The starting design was an 82-residue helical minibinder set against a SPIN-DOC-like zinc-finger domain-containing protein from Endopterygota.

Target sequence: MDKPGPSKKRKVNDENRQFQEIWTEKYFFVWSHNKVVCLICKNSVAIAKEYNVKRHYETQHPTFTKFTGELRKQKMLSLKRELIGQQAMFTKPIQDSETATVVSYEISRIIAKRSRPFNDGDFVKECIEIAAKKMCPEAAKKFEKIQLNLQ

Starting binder: SDEEKALELFYNLLVRILKVLVPILDEEINEEEMEEDFDEAVKIYKEELEENGLELTEEVKNFIKKARELLRQTFRAVEAEQ

Modelled complex:
């Protein structure tokens, strides 16, 4: 018998909307990759409730209370840029949802025509290249230059 | 239909894998972060399957294994050009 399950048993839509933007200014937290993430230490908290984010901020980062007013706003923006920089591909290469719908249609056609080759390295590479060419053209060009030995 | 949903979720997996690949190509991720982000992509895909009453097929398991190896080889190739 293993550990109790994670909190995923809650409805995703309802639970994911509990994060409040004011927590960014109050406690230096953001919503990132479906998690509530501390901008200061990059750790996440288990539940998106104010008590949890406030307790983390006050116990782990009490010195950040010295940043007030404009200085606090600038520190917040700097930390947001640091987090975004680690994930720059997510803002740079991915296009809107309508473009993704066209790519989904093209990927679905290839899967239907090639029904057997999911364990084929060339098929895996082709799927990733098609998605990259449509959604991240510069990444696709870099990826094409890389010699791979998939089999 | 179940088939349309399965394809939608597989596409979401491909997009998440691409989101791991681009930082590798841009040299903005280390090996531990790459493995963690790939594991997270797979975890989300498995959760999406479960939420929709779909099974993780052997075909997709093999795809995931090959995709992880692809990312590892890409990481090593980019690192070697440093």
């Amino acid at each position: 018998m293993d550990k109790p399950g994670p909190s995923k048993k809650r409805k995703v839509n309802d639970e994911n909307r509990q994060f409040q933007e004011i927590w960014t200014e109050k406690y230096f937290f953001v919503w990132s990759h479906n998690k509530v993430v501390c901008l200061i230490c990059k750790n996440s908290v288990a539940i998106a409730k104010e008590y949890n984010v406030k307790r983390h901020y006050e116990t782990q980062h009490p010195t950040f209370t010295k940043f007030t007013g404009e200085l606090r706003k600038q520190k917040m923006l700097s930390l947001k840029r640091e987090l975004i920089g680690q994930q720059a591909m997510f803002t740079k290469p991915i296009q809107d949802s309508e473009t993704a719908t066209v790519v989904s249609y093209e990927i679905s056609r290839i899967i239907a025509k090639r029904s057997r080759p999911f364990n084929d390295g060339d098929f895996v590479k082709e799927c990733i290249e098609i998605a990259a060419k449509k959604m991240c053209p510069e990444a696709a060009k870099k990826f094409e230059k890389i010699q791979l030995n998939l089999q | 239909s179940d088939e349309e949903k399965a394809l939608e979720l597989f596409y979401n997996l491909l997009v998440r894998i691409l989101k791991v690949l681009v930082p590798i190509l841009d040299e903005e991720i280390n090996e531990e972060e790459m493995e963690e982000d790939f594991d997270e992509a797979v975890k989300i895909y498995k959760e999406e399957l479960e939420e929709n009453g779909l099974e993780l097929t052997e075909e997709v398991k093999n795809f995931i294994k090959k995709a992880r190896e692809l990312l590892r080889q890409t990481f090593r190739a980019v690192e070697a050009e440093q």

Every structure, and every verdict on whether a replacement helped, hurt or changed nothing, came from computation rather than measurement.

The binder presented its first and third helices to a largely hydrophobic, helical surface. Along helix 1, Tyr11, Leu14, Val15 and Leu18 covered a patch that included the target's Val103, Ile107, Cys127, Ala131 and Met135. Farther along, binder Leu21 and Leu25 met target Phe143, and binder Asp26 formed a salt bridge with target Lys142. From helix 3, Phe63 rested among the target's Phe118, Phe123, Val124 and Cys127, while Leu70 also reached target Phe143.

The first step combined leucine 21 to tyrosine, glutamate 51 to phenylalanine and leucine 70 to phenylalanine, and was likely a setback for predicted binding. Both leucines had leaned on target Phe143, whereas Glu51, on the binder's helix 2, had no steady partner. The variant could not be placed reliably on the target. Larger rings may have crowded the interface, but this step could not say which mattered.

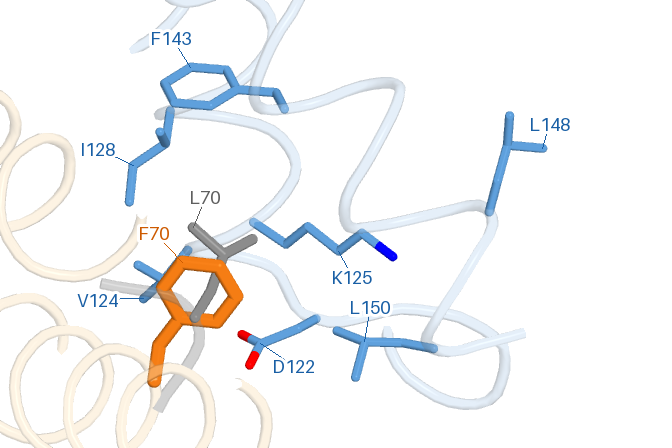
Leucine 70 to phenylalanine near target Lys125, Ile128 and Phe143, with the old side chain gray, the new one orange and target residues blue. In every panel, a dashed line is a polar contact in that particular model; the discussion ignores those that don't recur across predictions.

Binding with alanine 67 to tyrosine was predicted to worsen. This alanine on helix 3 had only grazed target Val124, and the tyrosine variant gave no dependable arrangement. A light contact need not mean spare room, and the ring probably did not fit.

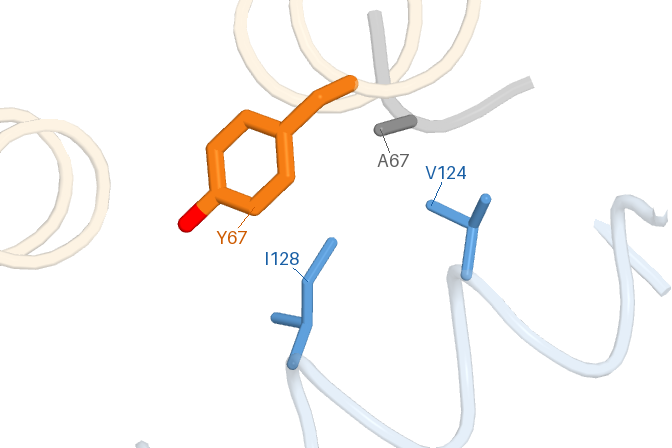
Alanine 67 to tyrosine beside target Val124 and Ile128.

Next came isoleucine 17 to leucine, leucine 21 to methionine and glutamine 73 to phenylalanine. Put simply, the binder was expected to stick less tightly. Ile17 and Leu21 had touched the target's Ile128 and Phe143, respectively, and Gln73 on helix 3 had hydrogen-bonded to the backbone of target Asn149. A phenylalanine side chain cannot make that bond, but with the variant's placement uncertain, no single replacement could be blamed.

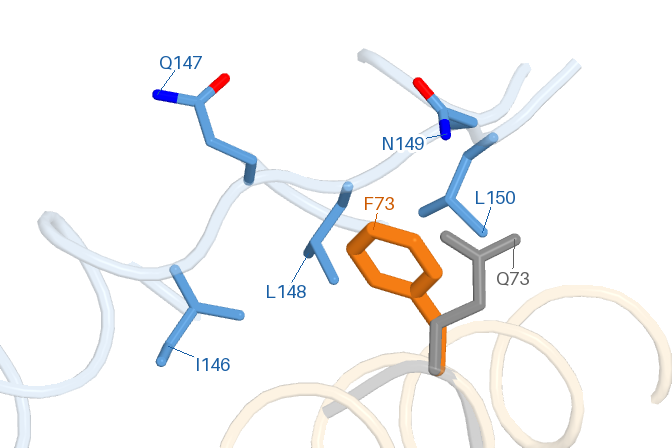
Glutamine 73 to phenylalanine near target Leu148, Asn149 and Leu150.

Probably, leucine 25 to glutamine left the binder holding the target less tightly in the model. Near the end of helix 1, the leucine had nestled against target Ala139, Lys142 and Phe143. No trustworthy complex emerged with glutamine, suggesting that this design relied on the nonpolar contact there.

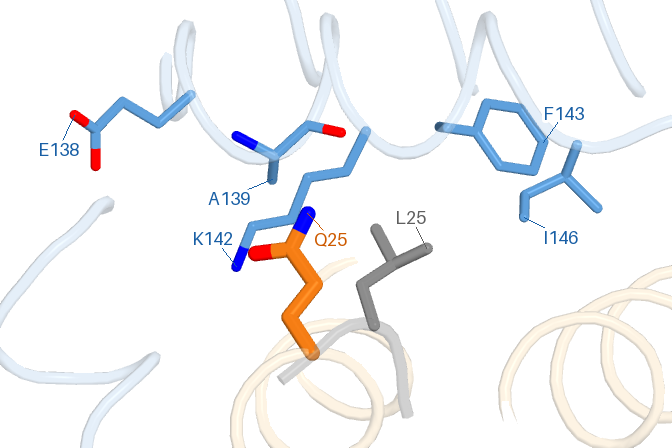
Leucine 25 to glutamine beside target Ala139, Lys142 and Phe143.

In the variant carrying only leucine 70 to phenylalanine, the computed bond with the target was weaker than in the best design so far, still the starting one. Leucine had fitted among target Lys125, Ile128, Phe143 and Leu150. Phenylalanine alone was enough to leave the docking unresolved, perhaps because a rigid ring suited that space poorly despite being hydrophobic.

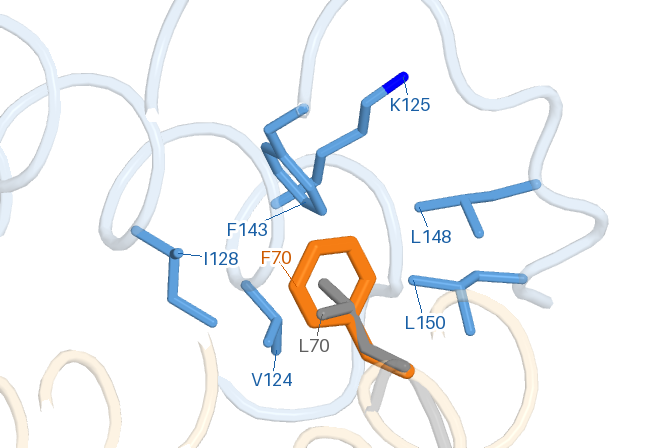
Leucine 70 to phenylalanine among target Lys125, Ile128, Phe143 and Leu150.

Threonine 74 to tyrosine was likely a setback, according to the prediction. The threonine, a turn farther along helix 3, had brushed target Phe143, Ile146 and Leu148. With tyrosine the binder found no clear seat, so the ring may have been too large for this spot.

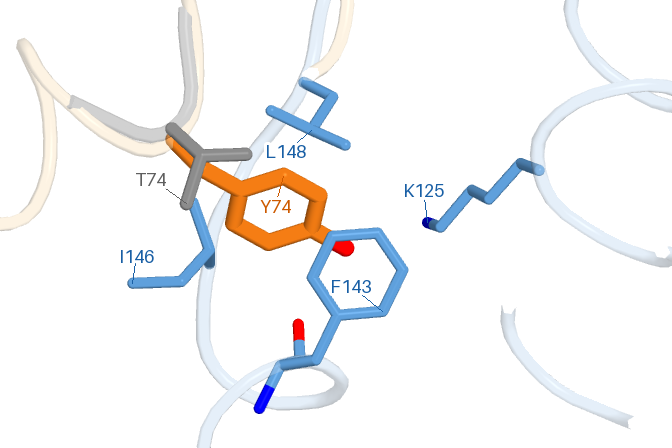
Threonine 74 to tyrosine near target Phe143, Ile146 and Leu148.

With phenylalanine 63 to tyrosine, leucine 70 to glutamate and valine 78 to alanine, all on helix 3, modelled binding worsened. These added a hydroxyl near target Phe118 and Phe123, put a charge where leucine had met target Ile128 and Phe143, and shortened a side chain that skimmed target Ile146. No reliable structure resulted. Burying polar groups is costly and offered a plausible explanation, though the effects were not separated.

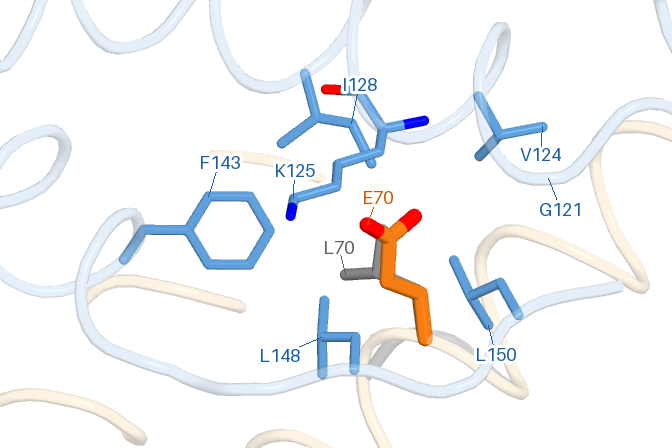
Leucine 70 to glutamate among target Lys125, Ile128 and Phe143.

Put simply, aspartate 26 to glutamate was predicted to make the binder stick about as before. The longer side chain kept its charge, but the binder shifted and the salt bridge to target Lys142 faded to a marginal touch. That pairing seemed to contribute little, and aspartate stayed.

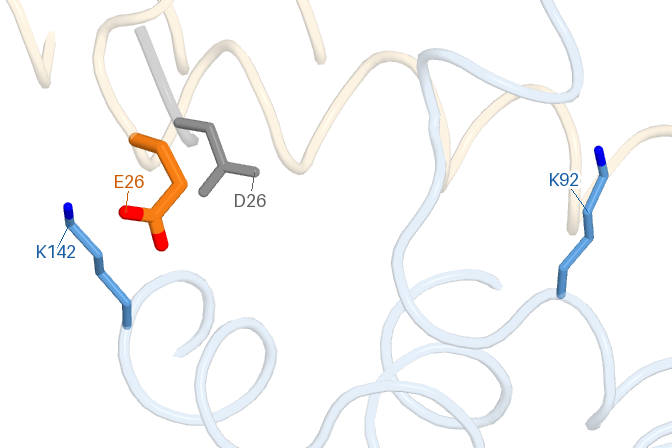
Aspartate 26 to glutamate with target Lys92 and Lys142.

The following step joined leucine 25 to glutamine, glutamate 40 to tryptophan and lysine 66 to isoleucine. Probably, these left modelled binding about as tight as before. Gln25 retained only target Lys142, Ile66 kept target Val124 but lost Asn119, and Trp40 reached from helix 2 to target Phe90, where glutamate had made no steady contact. The binder also shifted, bringing its Asn12 and Arg16 against target Ile94 and Phe90. These gains may have offset the glutamine that had hurt alone, but the set was not kept.

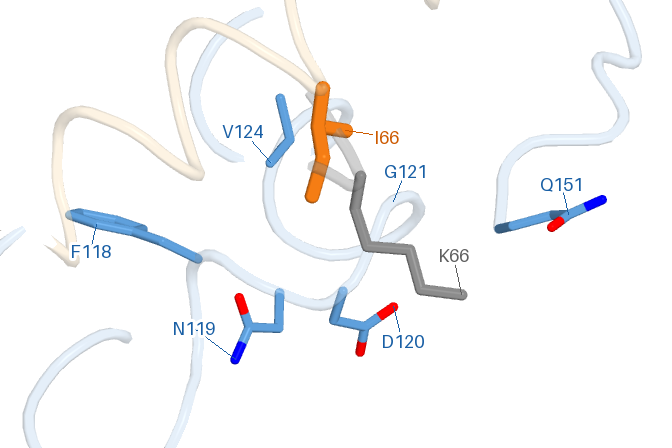
Lysine 66 to isoleucine near target Phe118, Asn119 and Val124.

In the lysine 43 to glutamate variant, the predicted bond was about as strong as in the best design so far. Neither side chain at this helix 2 position engaged the target consistently, which probably explained why reversing the charge mattered little, even though the binder moved.

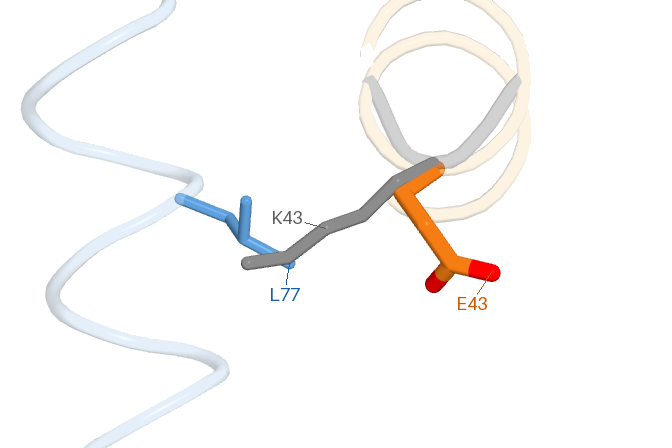
Lysine 43 to glutamate with target Leu77.

Leucine 70 to tyrosine was likely a setback for computed binding. The leucine's contacts around target Ile128 and Phe143 gave way to an uncertain placement, as they had with phenylalanine. Both results pointed to a site poorly shaped for an aromatic ring.

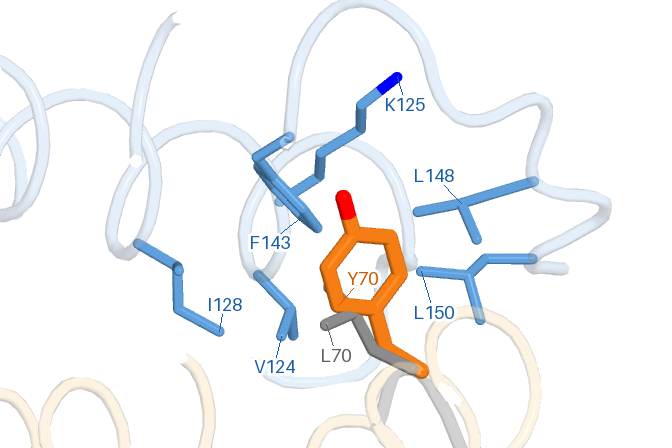
Leucine 70 to tyrosine among target Lys125, Ile128 and Phe143.

With leucine 14 to isoleucine, valine 15 to phenylalanine and glutamate 33 to arginine, predicted binding improved. Ile14 kept the leucine's partners, target Ile107 and Cys127. Where Val15 had met only target Met135, Phe15 also spread across Ile94, Ala100, Val103 and Ala131. Arg33 on helix 2 lightly touched target Glu82 and Gln86, whereas glutamate had lacked a steady partner.

As the binder resettled, its Tyr11 left target Ala100 and Val103 for Ile107 and a hydrogen bond to Ser108. Filling a hydrophobic hollow with Phe15 was a plausible source of the gain, but no variant isolated it. All three replacements were carried forward.

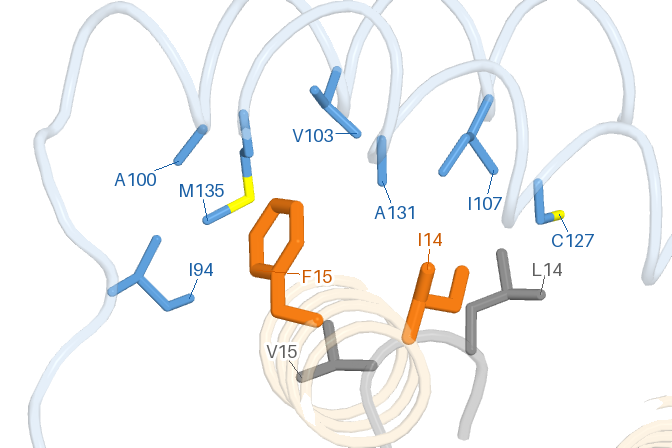
Valine 15 to phenylalanine and leucine 14 to isoleucine among target Ile94, Val103, Ile107, Cys127 and Met135.

Put simply, tyrosine 11 to valine made the binder stick far more tightly in the prediction. Tyrosine had lain against target Ser104 and Ile107, hydrogen-bonding to the Ser104 backbone and to Ser108. Valine gave up those bonds, kept the packing and added target Val103. Binder Phe10 also gained target Ile107, although binder Ile17 lost target Ile128. A compact side chain may have let helix 1 sit more snugly, outweighing the hydrogen bonds. Val11 joined the best design so far.

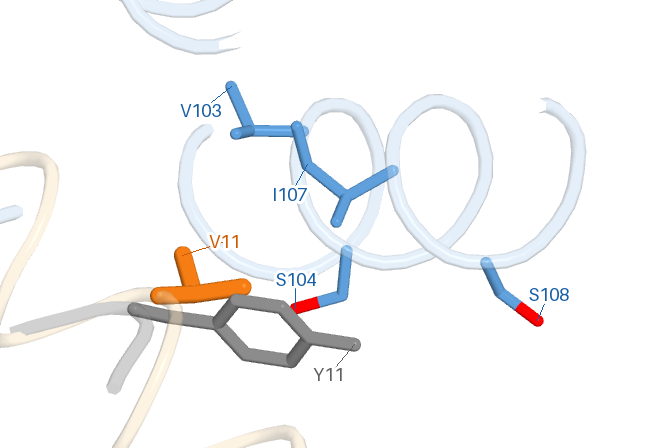
Tyrosine 11 to valine beside target Val103, Ser104, Ile107 and Ser108.

Probably, leucine 25 to arginine left the binder with a far looser predicted grip. Leucine had still been resting on target Ala139, Lys142 and Phe143, and the arginine variant had no convincing bound arrangement. A long, positive side chain presumably suited neither the nonpolar patch nor the lysine bordering it.

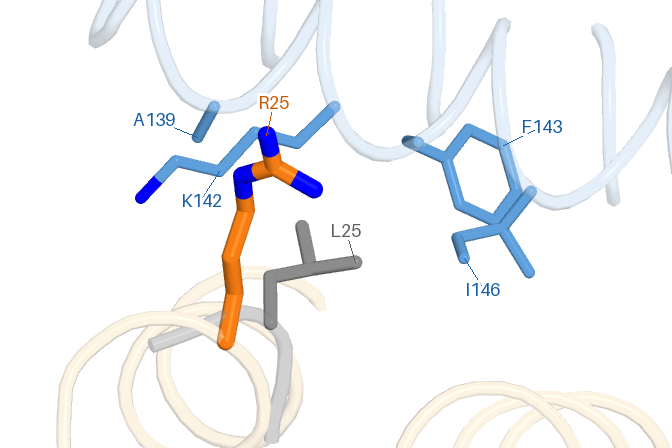
Leucine 25 to arginine near target Ala139, Lys142 and Phe143.

In the arginine 33 to serine variant, the computed bond was about as strong as in the best design so far. Arginine had by then come to rest on target Lys42, while serine scarcely reached target Lys35. Such changeable partners suggested a peripheral position, and arginine was retained.

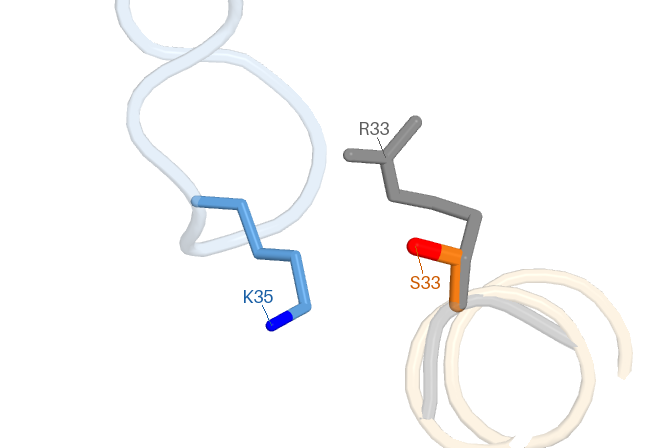
Arginine 33 to serine with target Lys35.

Leucine 18 to valine was likely an improvement in predicted binding. Valine held on to target Ala131, Ala132 and Met135 while releasing Cys136. Nearby, the binder's Phe15, Ile17 and Lys19 picked up target Thr99, Ile128 and Ile94, respectively, and its Val20, Asp37 and Ala41 let go of target Phe90. Trimming one side chain may again have helped its neighbours settle. The replacement was carried forward.

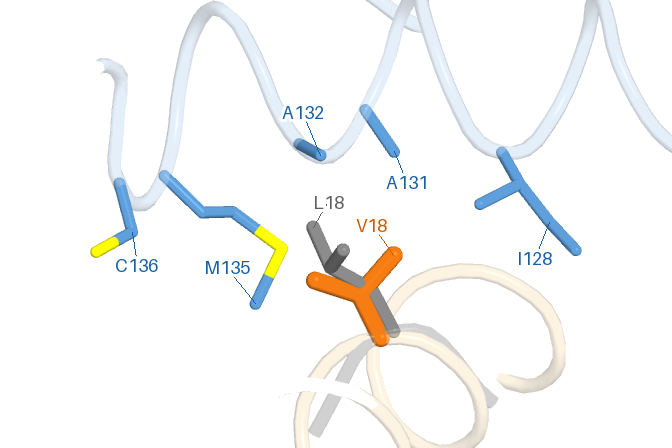
Leucine 18 to valine among target Ala131, Ala132, Met135 and Cys136.

Binding with arginine 16 to histidine was computed to worsen. From helix 1, arginine had hydrogen-bonded to the backbone of target Met89 and Thr91 while lying against Ile94. Histidine touched target Phe90 and Ile94 but made neither bond, probably for lack of reach. Binder Phe15 also lost target Thr99, and new helix 2 contacts with target Gln86 and Phe90 apparently did not compensate.

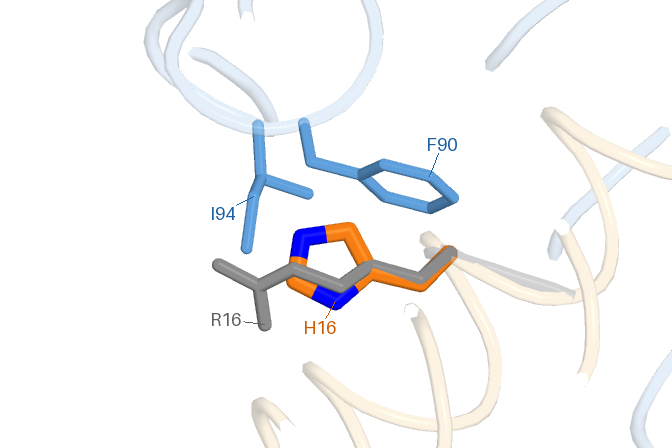
Arginine 16 to histidine beside target Phe90 and Ile94.

Put simply, threonine 74 to isoleucine was expected to leave the binder sticking much as before. Threonine by then touched target Ile146 and hydrogen-bonded to Gln147. Isoleucine kept the former contact and exchanged the bond for packing against target Phe143, seemingly an even trade. Threonine stayed.

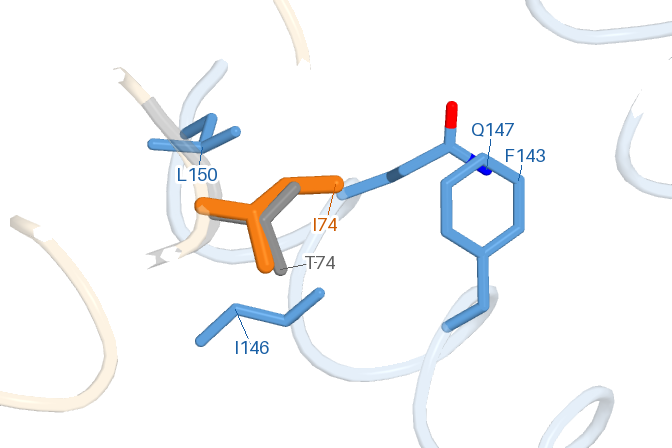
Threonine 74 to isoleucine near target Phe143, Ile146 and Gln147.

Probably, isoleucine 14 to tyrosine left the binder holding on far less tightly in the model. Isoleucine had sat against target Ile107 and Cys127 in the middle of the interface, and the tyrosine variant could not be positioned with confidence. A space that accepted leucine or isoleucine was perhaps too tight for a hydroxyl-bearing ring.

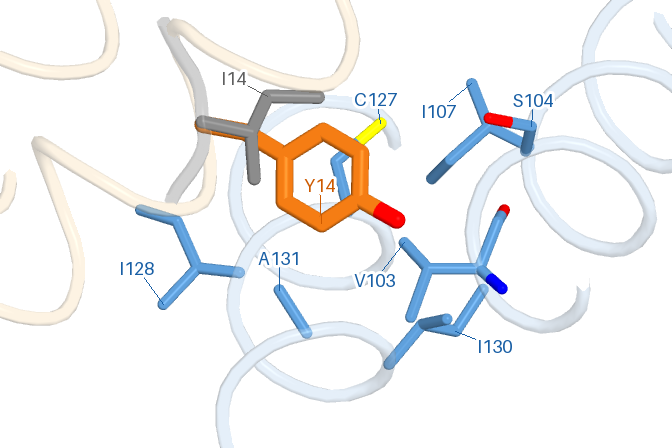
Isoleucine 14 to tyrosine among target Val103, Ile107, Cys127 and Ala131.

The best design overall carried tyrosine 11 to valine, leucine 14 to isoleucine, valine 15 to phenylalanine, leucine 18 to valine and glutamate 33 to arginine. Its interface was modelled with confidence, and its predicted binding was far better than that of the start.

Final binder: SDEEKALELFVNLIFRIVKVLVPILDEEINEERMEEDFDEAVKIYKEELEENGLELTEEVKNFIKKARELLRQTFRAVEAEQ

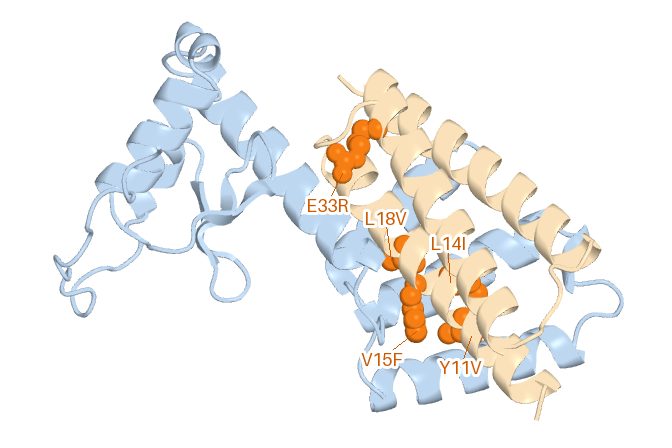
The whole final complex, with the target pale blue, the binder pale orange and side chains that differ from the start as orange spheres.

For this target, the predictions favored a hydrophobic face on helix 1 with carefully matched sizes. That meant compact valines at binder positions 11 and 18, facing target Val103 and Ala131, and an aliphatic residue at 14 against target Ile107 and Cys127. Phenylalanine at 15 spanned the patch from target Ile94 to Met135, though its benefit was seen only in combination. Arginine was preferred at 16, where it reached the target backbone, and leucine at 25 and 70, beside target Phe143. Binder Phe63 remained against the target's Phe118 and Phe123.

The predictions disfavored the aromatic rings tried at binder positions 14, 67, 70 and 74, histidine at 16, and arginine at 25, where glutamine was tolerated only alongside other replacements. Positions 26, 33 and 43 accepted the changes tried, as 74 accepted isoleucine, without gain. The clearest gains from single replacements came from smaller nonpolar side chains that appeared to let the surrounding helix fit better.